The target is a lipid/polyisoprenoid-binding YceI-like domain-containing protein from Bacteroidota: MKKSLLSISVMAIAAVSCQQAPEAAKAETTEKQEAASVAGATEYTIDITNSTVGWIGTKPVGKHNGDFKLSGGSISVDGGAVKGGNFVIDINSIKDHDLTDAESNGKLVGHLKSPDFFDAAQFPTAKFEITAVEALQNDTTGTHKISGNLTLKDSTKNVTFPAKITVTDNDVKAVANFNIDRTHWGLKYRNDQSLGDKFIHPEVNISLNIEAKK

The starting design is a 93-residue minibinder: MSLSIAEVRAGLEAIFGKPVEEVSPEELLEFLEELAPDNAEKYRRTFNYMLRRAEAGDWDDFDFVIDILGYFANAMDDPEARENFERALRAAQ

A model of the two together, with the target as the first chain:
């Protein structure tokens, strides 16, 4: 009696090839909104040394991670509450952390700055501008829900995500982790599922660690 | 609706009357510029970068034909470019 005819192991290989963005809140993405009013608020200046924007991009078999630096911005506070703000992301500051070989690292970073992705020669900065801040109660994902206009390349979309925001007399700290769909800003390089292992997922994980000082 | 890479290949091969691999990069770029003239400058920069990658021998995940077909597919997310492509395809019948 031949029992070796059942071969299920081939299907396991296909399942292992499915890398995904980290589990995180998916940012609601809508059209550009009016900037938040900050009349009468106190400005806290972005601490560009201690602020970072982390990214994780994935393929079916593999991922890369890195960060960007900010080049400036401010957070506006009134009555101990964040009312608005903006920051500028220096696209040319992009780094990859997982490729320890310098040649491979340089090829990836160069490609991310190319017209296939950020097109840094034409669009050297990205911008975020707060449009709304909502306090959250009894929510484990954050203390606030932030909405803001994110400008990447020549596109602006409003994104909404949970954040943990702490305000003191001397500083503001904001931490957030959420996923965006890069194709909303026209970053469409290899966005076709039929490409198999060459497919680059549209979902990108973003980590904000923002500090600002009075 | 986005066209797949396979649909783009089939259409280009019908338009040019030969496999995409036998169409010169210059002919492909000129046609892409005709499909989407408002974005011609962007596509010219993109093709030039892709040619530089090919010259540099970046083979890890590089596929010249797939990337060209992807650029055409992405361009045709614009309905006007899609119409231009379909018109060219009908003229090639």
């Amino acid at each position: 009696m031949k029992k070796s005819l059942l071969s299920i192991s081939v299907m396991a290989i296909a399942a292992v090839s499915c890398q995904q963005a980290p589990e995180a809140a998916k940012a609601e993405t809508t059209e550009k909104q009016e900037a938040a009013s900050v009349a009468g608020a106190t400005e806290y200046t972005i601490d560009i040394t201690n602020s970072t924007v982390g990214w994780i991009g994935t393929k079916p078999v593999g991922k890369h991670n890195g960060d960007f630096k900010l080049s400036g911005g401010s957070i506006s506070v009134d009555g101990g509450a964040v009312k608005g703000g903006n920051f500028v992301i220096d696209i040319n500051s992009i780094k990859d952390h997982d490729l320890t070989d310098a040649e491979s690292n340089g090829k990836l970073v160069g490609h991310l700055k190319s017209p296939d992705f950020f097109d840094a020669a034409q669009f050297p900065t990205a911008k975020f501008e707060i449009t709304a801040v909502e306090a959250l109660q009894n929510d484990t994902t954050g203390t606030h829900k932030i909405s803001g206009n994110l400008t990447l390349k020549d596109s602006t979309k409003n994104v909404t995500f949970p954040a943990k925001i702490t305000v003191t007399d001397n500083d503001v700290k904001a931490v957030a982790n959420f996923n965006i769909d890069r194709t909303h800003w026209g970053l469409k390089y290899r966005n076709d599922q039929s490409l198999g292992d060459k497919f680059i997922h549209p979902e990108v994980n973003i980590s904000l660690n923002i500090e600002a000082k009075k | 609706m986005s066209l797949s890479i396979a649909e783009v290949r089939a259409g280009l091969e019908a338009i040019f009357g030969k496999p995409v691999e036998e169409v010169s990069p210059e002919e492909l770029l000129e046609f892409l510029e005709e499909l989407a003239p408002d974005n011609a400058e962007k596509y010219r920069r993109t093709f030039n970068y892709m040619l530089r990658r090919a010259e540099a021998g970046d083979w890890d995940d590089f596929d010249f034909v797939i990337d060209i077909l992807g650029y055409f597919a992405n361009a045709m997310d614009d309905p006007e470019a899609r119409e231009n492509f379909e018109r060219a395809l009908r003229a090639a019948q």

The site comprises target Lys107, His111 and Leu195 in helices, together with loop residues between Ser114 and Gln122 and between Lys188 and Lys198. Binder helix 3 faces the region around target Pro115, while helix 4 meets the largely basic stretch around target Arg190. All structures and binding effects described here are computed, not measured in a laboratory. Residues numbered above 93 belong to the target, and the others to the binder unless stated. Each mutant is made from the current lead, initially the starting design.

Asp67Glu is flagged for a large predicted loss of affinity. Asp67, in helix 4, rests against target Tyr189, hydrogen-bonds to it and forms a salt bridge with Arg190. The mutant cannot be placed reliably on the target. Since glutamate keeps the charge, its extra length is the likely problem.

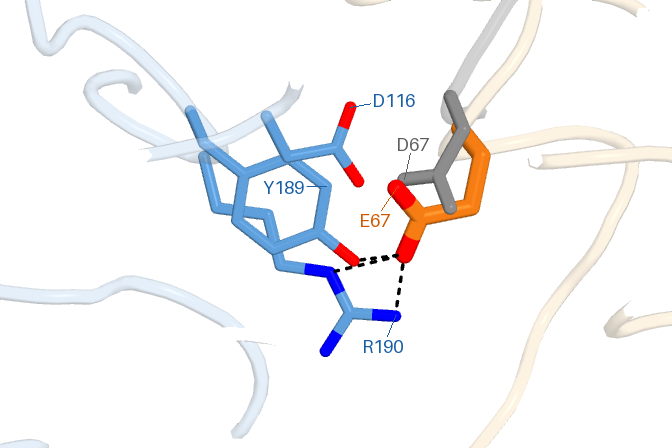
Asp67Glu, with the old side chain in gray, the new one in orange, and target Asp116, Tyr189 and Arg190 in blue. Dashes in these pictures mark polar contacts in a single prediction; a bond that most other predictions lack is treated as absent in the text.

The predicted affinity conferred by Thr46Met with Phe62Glu exceeds that of the current lead, and both edits are carried forward. In helix 3, methionine settles against target Pro115, which threonine only grazes. In helix 4, Glu62 gives up the phenylalanine's marginal contact with target Arg190. Nearby, Asp58 gains a salt bridge to target Lys107 and Asp63 pairs with Arg190 and Lys198, while Asp61 loses its links to target Lys59 and Arg190. Either better nonpolar packing or the rearranged charge pairs could be responsible.

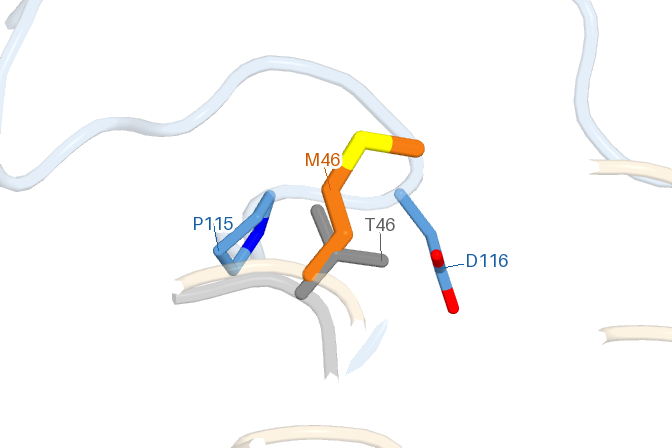
Thr46Met beside target Pro115 and Asp116.

Against the current lead, Arg45Tyr is predicted to bind more weakly and is set aside. Arg45, in helix 3, forms a salt bridge with target Asp119 and a hydrogen bond with Gln122. Tyrosine instead leans on Pro115, which apparently does not make up for those polar contacts.

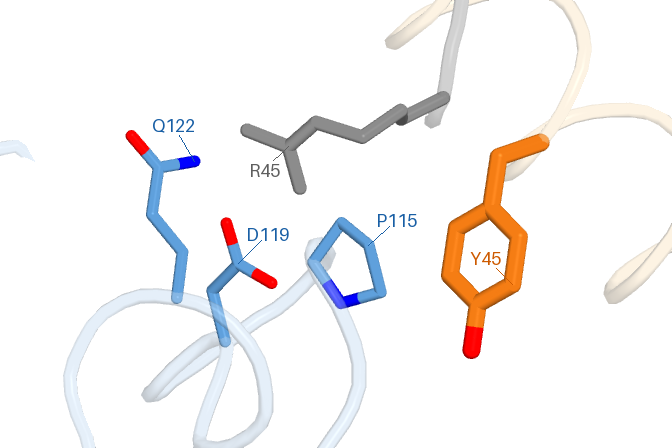
Arg45Tyr with target Pro115, Asp119 and Gln122.

Ile68Leu with Asn74Thr is flagged as making little difference to predicted affinity, so the lead stands. Both lie in helix 4, where neither side chain at position 68 persistently meets the target. Asn74 lies against target Lys188 and hydrogen-bonds to its backbone, whereas threonine hardly reaches it, suggesting that this bond is dispensable.

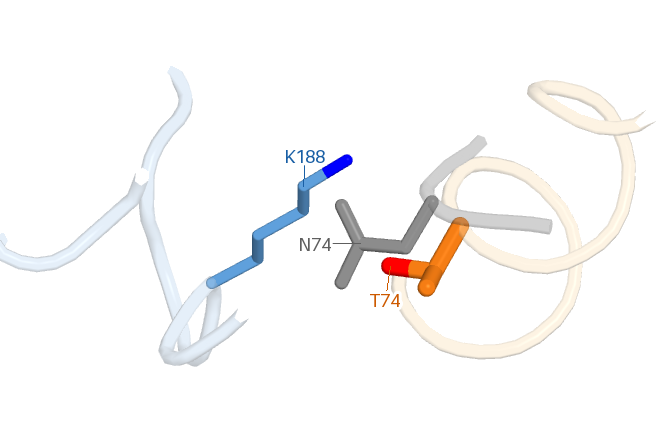
Asn74Thr beside target Lys188.

The computed affinity conferred by Arg45Asp with Asp67Glu trails that of the current lead by a wide margin. No dependable complex emerges. Asp45 would offer a negative charge to target Asp119, the arginine's partner, but Asp67Glu is damaging enough alone to account for the result.

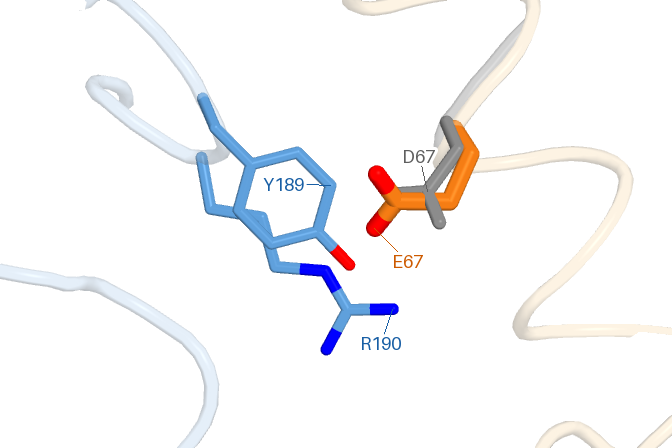
Asp67Glu with target Tyr189 and Arg190, the mutant superimposed on the earlier design's pose.

Relative to the current lead, Arg45Ile with Asp67Ala is predicted to be far weaker. Its position on the target is again uncertain. Neither nonpolar side chain can retain the salt bridges to target Asp119 and Arg190, although the cost of each edit cannot be separated.

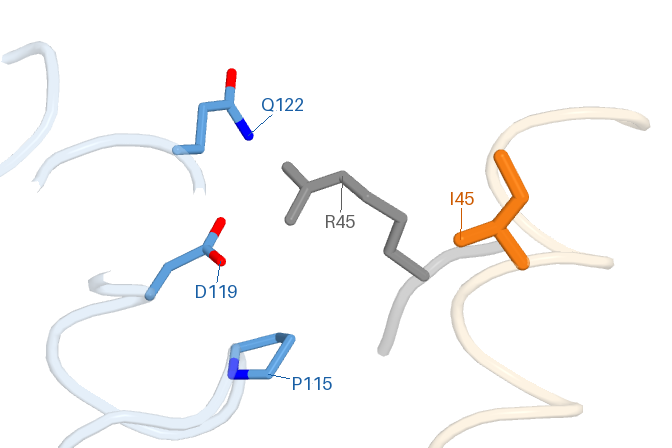
Arg45Ile with target Pro115, Asp119 and Gln122.

Met50Ala is flagged for a predicted gain in affinity and joins the lead. Neither residue at this helix 3 position makes lasting contact with the target. The only new feature, Asp67 lying near the similarly charged target Asp116, would ordinarily be unfavorable, so the contacts do not explain the gain.

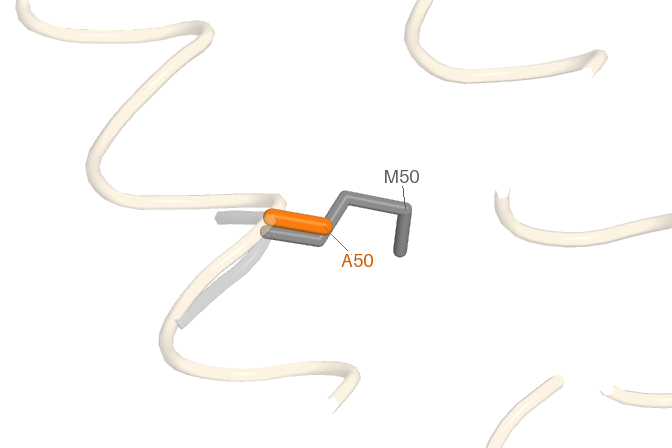
Met50Ala, with no target residue near enough to be drawn.

The modelled affinity conferred by Tyr49Ser with Trp59Leu exceeds that of the current lead, and both edits are kept. Tyr49, in helix 3, covers target His111, Ser114 and Pro115, of which serine retains only Pro115. In the following loop, Trp59 lies against target His111, while leucine merely brushes Arg190. Meanwhile Arg53 gains a salt bridge to target Asp116, and Asp63 adds packing and a backbone hydrogen bond with Arg190. Removing aromatic bulk may let these polar groups engage.

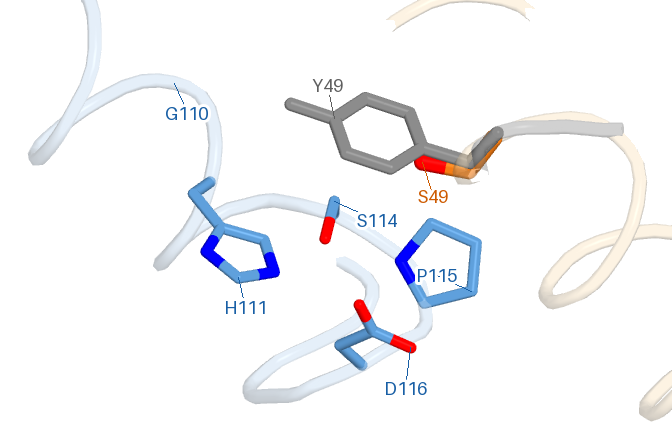
Tyr49Ser among target Gly110, His111, Ser114, Pro115 and Asp116.

Compared with the current lead, Ile66Leu with Asn74Gln is predicted to be about equivalent and is not adopted. Ile66, in helix 4, contacts target Leu195 and Lys198, while leucine keeps only Leu195. Gln74 stays against target Lys188, and Asp63 loses its packing with Arg190. These conservative replacements seem to preserve enough of the fit.

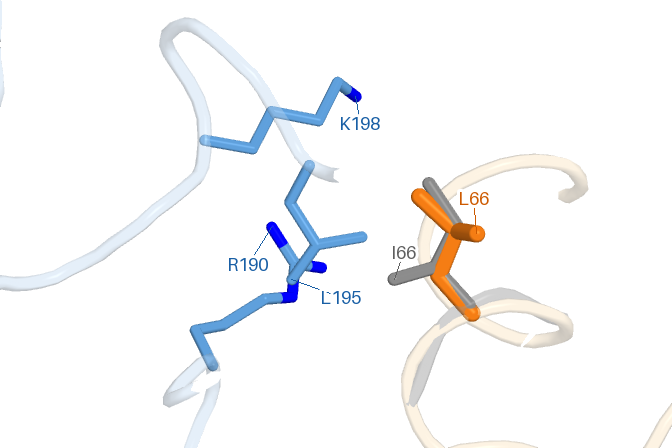
Ile66Leu with target Arg190, Leu195 and Lys198.

Ala50Leu with Asn74Val is flagged as roughly neutral for predicted affinity, leaving the lead unchanged. Position 50 still does not engage the target, and valine maintains the contact with target Lys188, suggesting that position 74 need not be polar. Ile5 loses its packing against target Asp192, and Asp63 its backbone hydrogen bond with Arg190, at no evident net cost.

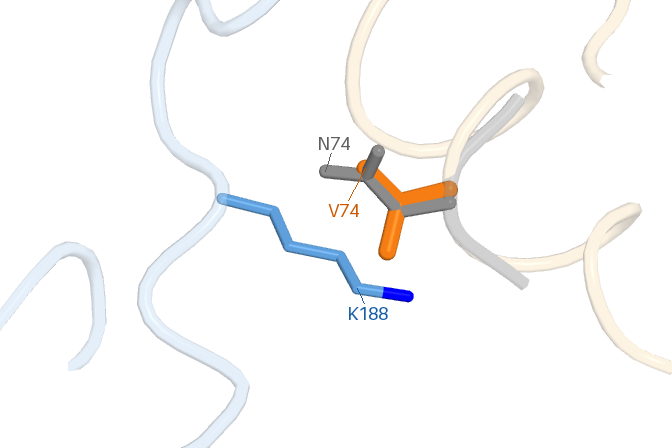
Asn74Val beside target Lys188.

The expected affinity conferred by Ser4Asp with Ser49Asp about equals that of the current lead, and neither edit is kept. Loop position 4 remains at the fringe, skimming target Asp192 and now Ser194. Asp49 holds the contact with target Pro115 but brings a like charge near Asp116, and Asp63 sits less closely against Arg190. The added acids appear to be tolerated.

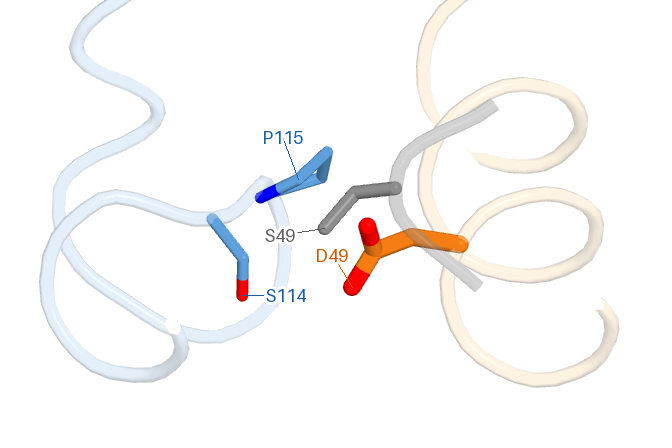
Ser49Asp beside target Ser114 and Pro115.

Against the current lead, Ile66Gly with Asp67Glu is predicted to bind far more weakly. Glycine abandons target Leu195 and Lys198 and may destabilize helix 4. Ile5 also disengages from target Asp192, and Asp63 loses its backbone hydrogen bond with Arg190. Here Glu67 reproduces the aspartate's contacts, so it can reach those partners, perhaps at the expense of the surrounding fit. Given its effect alone, the loss cannot be assigned to glycine.

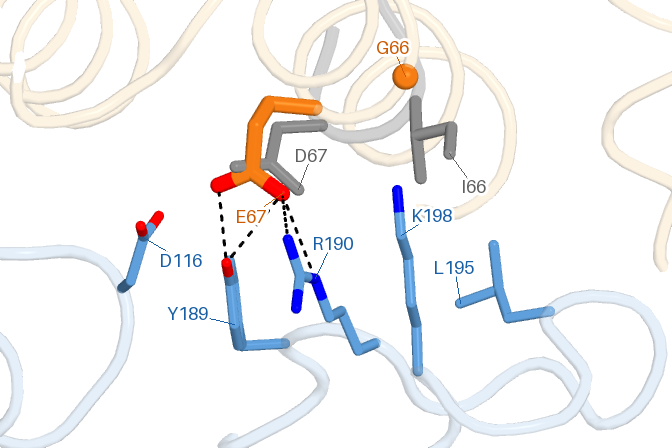
Asp67Glu and Ile66Gly with target Asp116, Tyr189, Arg190, Leu195 and Lys198.

Asp67Glu with Asp77Lys is flagged for a steep drop in predicted affinity. Asp77, in helix 4, forms a salt bridge with target Lys188, which a lysine would be expected to repel. However, the mutant yields no trustworthy binding geometry, and Asp67Glu obscures any effect of the charge reversal.

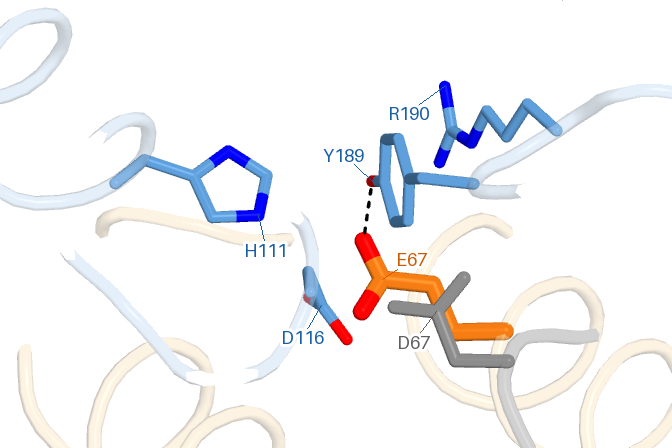
Asp67Glu with target His111, Asp116, Tyr189 and Arg190.

The computed affinity conferred by Ile5Met with Asp58Gln roughly matches that of the current lead, which is retained. In helix 1, Met5 still meets target Leu195 but loses the isoleucine's packing and backbone hydrogen bond with Asp192. In the loop, neutral Gln58 remains against target Lys107 without the salt bridge. These lost interactions seem not to be essential.

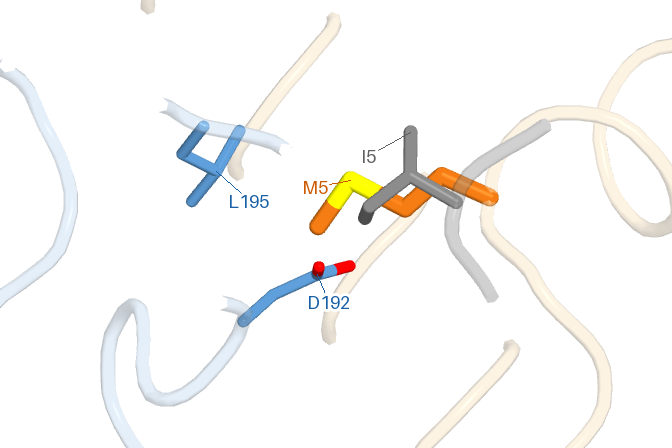
Ile5Met beside target Asp192 and Leu195.

Relative to the current lead, Arg45Ser with Met46Lys is predicted to bind about equally and is not carried forward. Ser45 keeps target Pro115 but loses Gln122 and the salt bridge to Asp119. Lys46 also lies against Pro115 and adds a hydrogen bond to its backbone, though close to the positive target Lys153. That bond may offset the missing arginine.

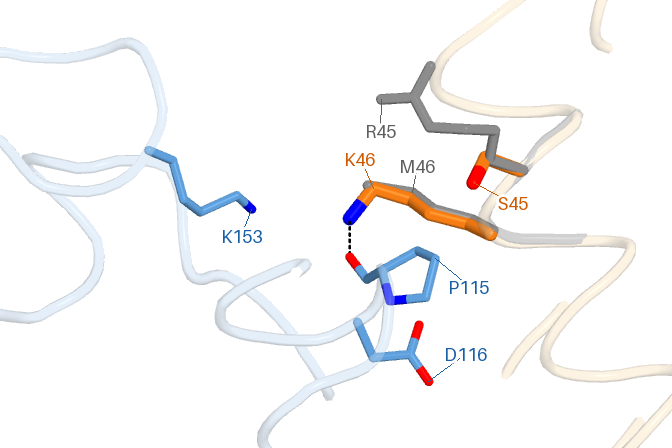
Met46Lys and Arg45Ser with target Pro115, Asp116 and Lys153, the old binder superimposed on the new pose.

Arg53Leu with Leu59Phe is flagged for a predicted loss of affinity and is set aside. Leu53, in helix 3, still touches target His111 but cannot supply the arginine's hydrogen bond to it or the salt bridge to Asp116. Phe59 returns an aromatic ring to His111, and Arg45 loses contact with Pro115. The missing polar bonds, the restored bulk or both may be responsible.

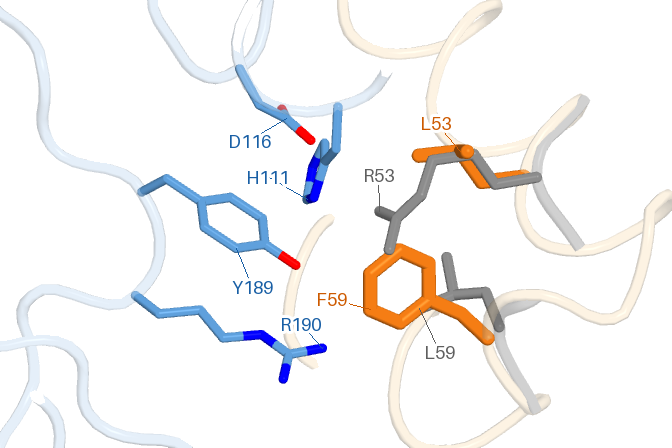
Arg53Leu and Leu59Phe with target His111, Asp116, Tyr189 and Arg190.

The best design overall carries Thr46Met, Tyr49Ser, Met50Ala, Trp59Leu and Phe62Glu. It has a confidently modelled interface and is predicted to bind far better than the start.

Its sequence is: MSLSIAEVRAGLEAIFGKPVEEVSPEELLEFLEELAPDNAEKYRRMFNSALRRAEAGDLDDEDFVIDILGYFANAMDDPEARENFERALRAAQ

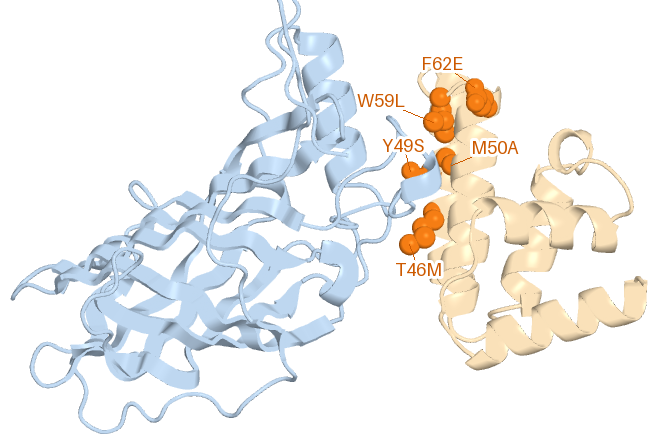
The final complex, with the target in pale blue, the binder in pale orange and side chains that differ from the start as orange spheres.

For this target, the predictions favor an acidic face on binder helix 4. The clearest preference is for Asp67 against target Tyr189 and Arg190. Around it, Asp63 pairs with target Arg190 and Lys198, Asp77 pairs with Lys188, and Tyr71 hydrogen-bonds to Asp116, although none is tested alone. Isoleucine or leucine at position 66 covers target Leu195.

On helix 3, they favor Arg45 and Arg53 opposite target Asp119 and Asp116, a long side chain at 46 reaching Pro115, and alanine over methionine at 50. Smaller, nonaromatic residues at 49 and loop position 59 are favored as a pair. Binder positions 4, 5, 58, 68 and especially 74 appear tolerant. The changes to avoid are replacing Asp67, even with glutamate, removing either arginine without a compensating polar contact, and probably crowding target His111 with aromatic rings.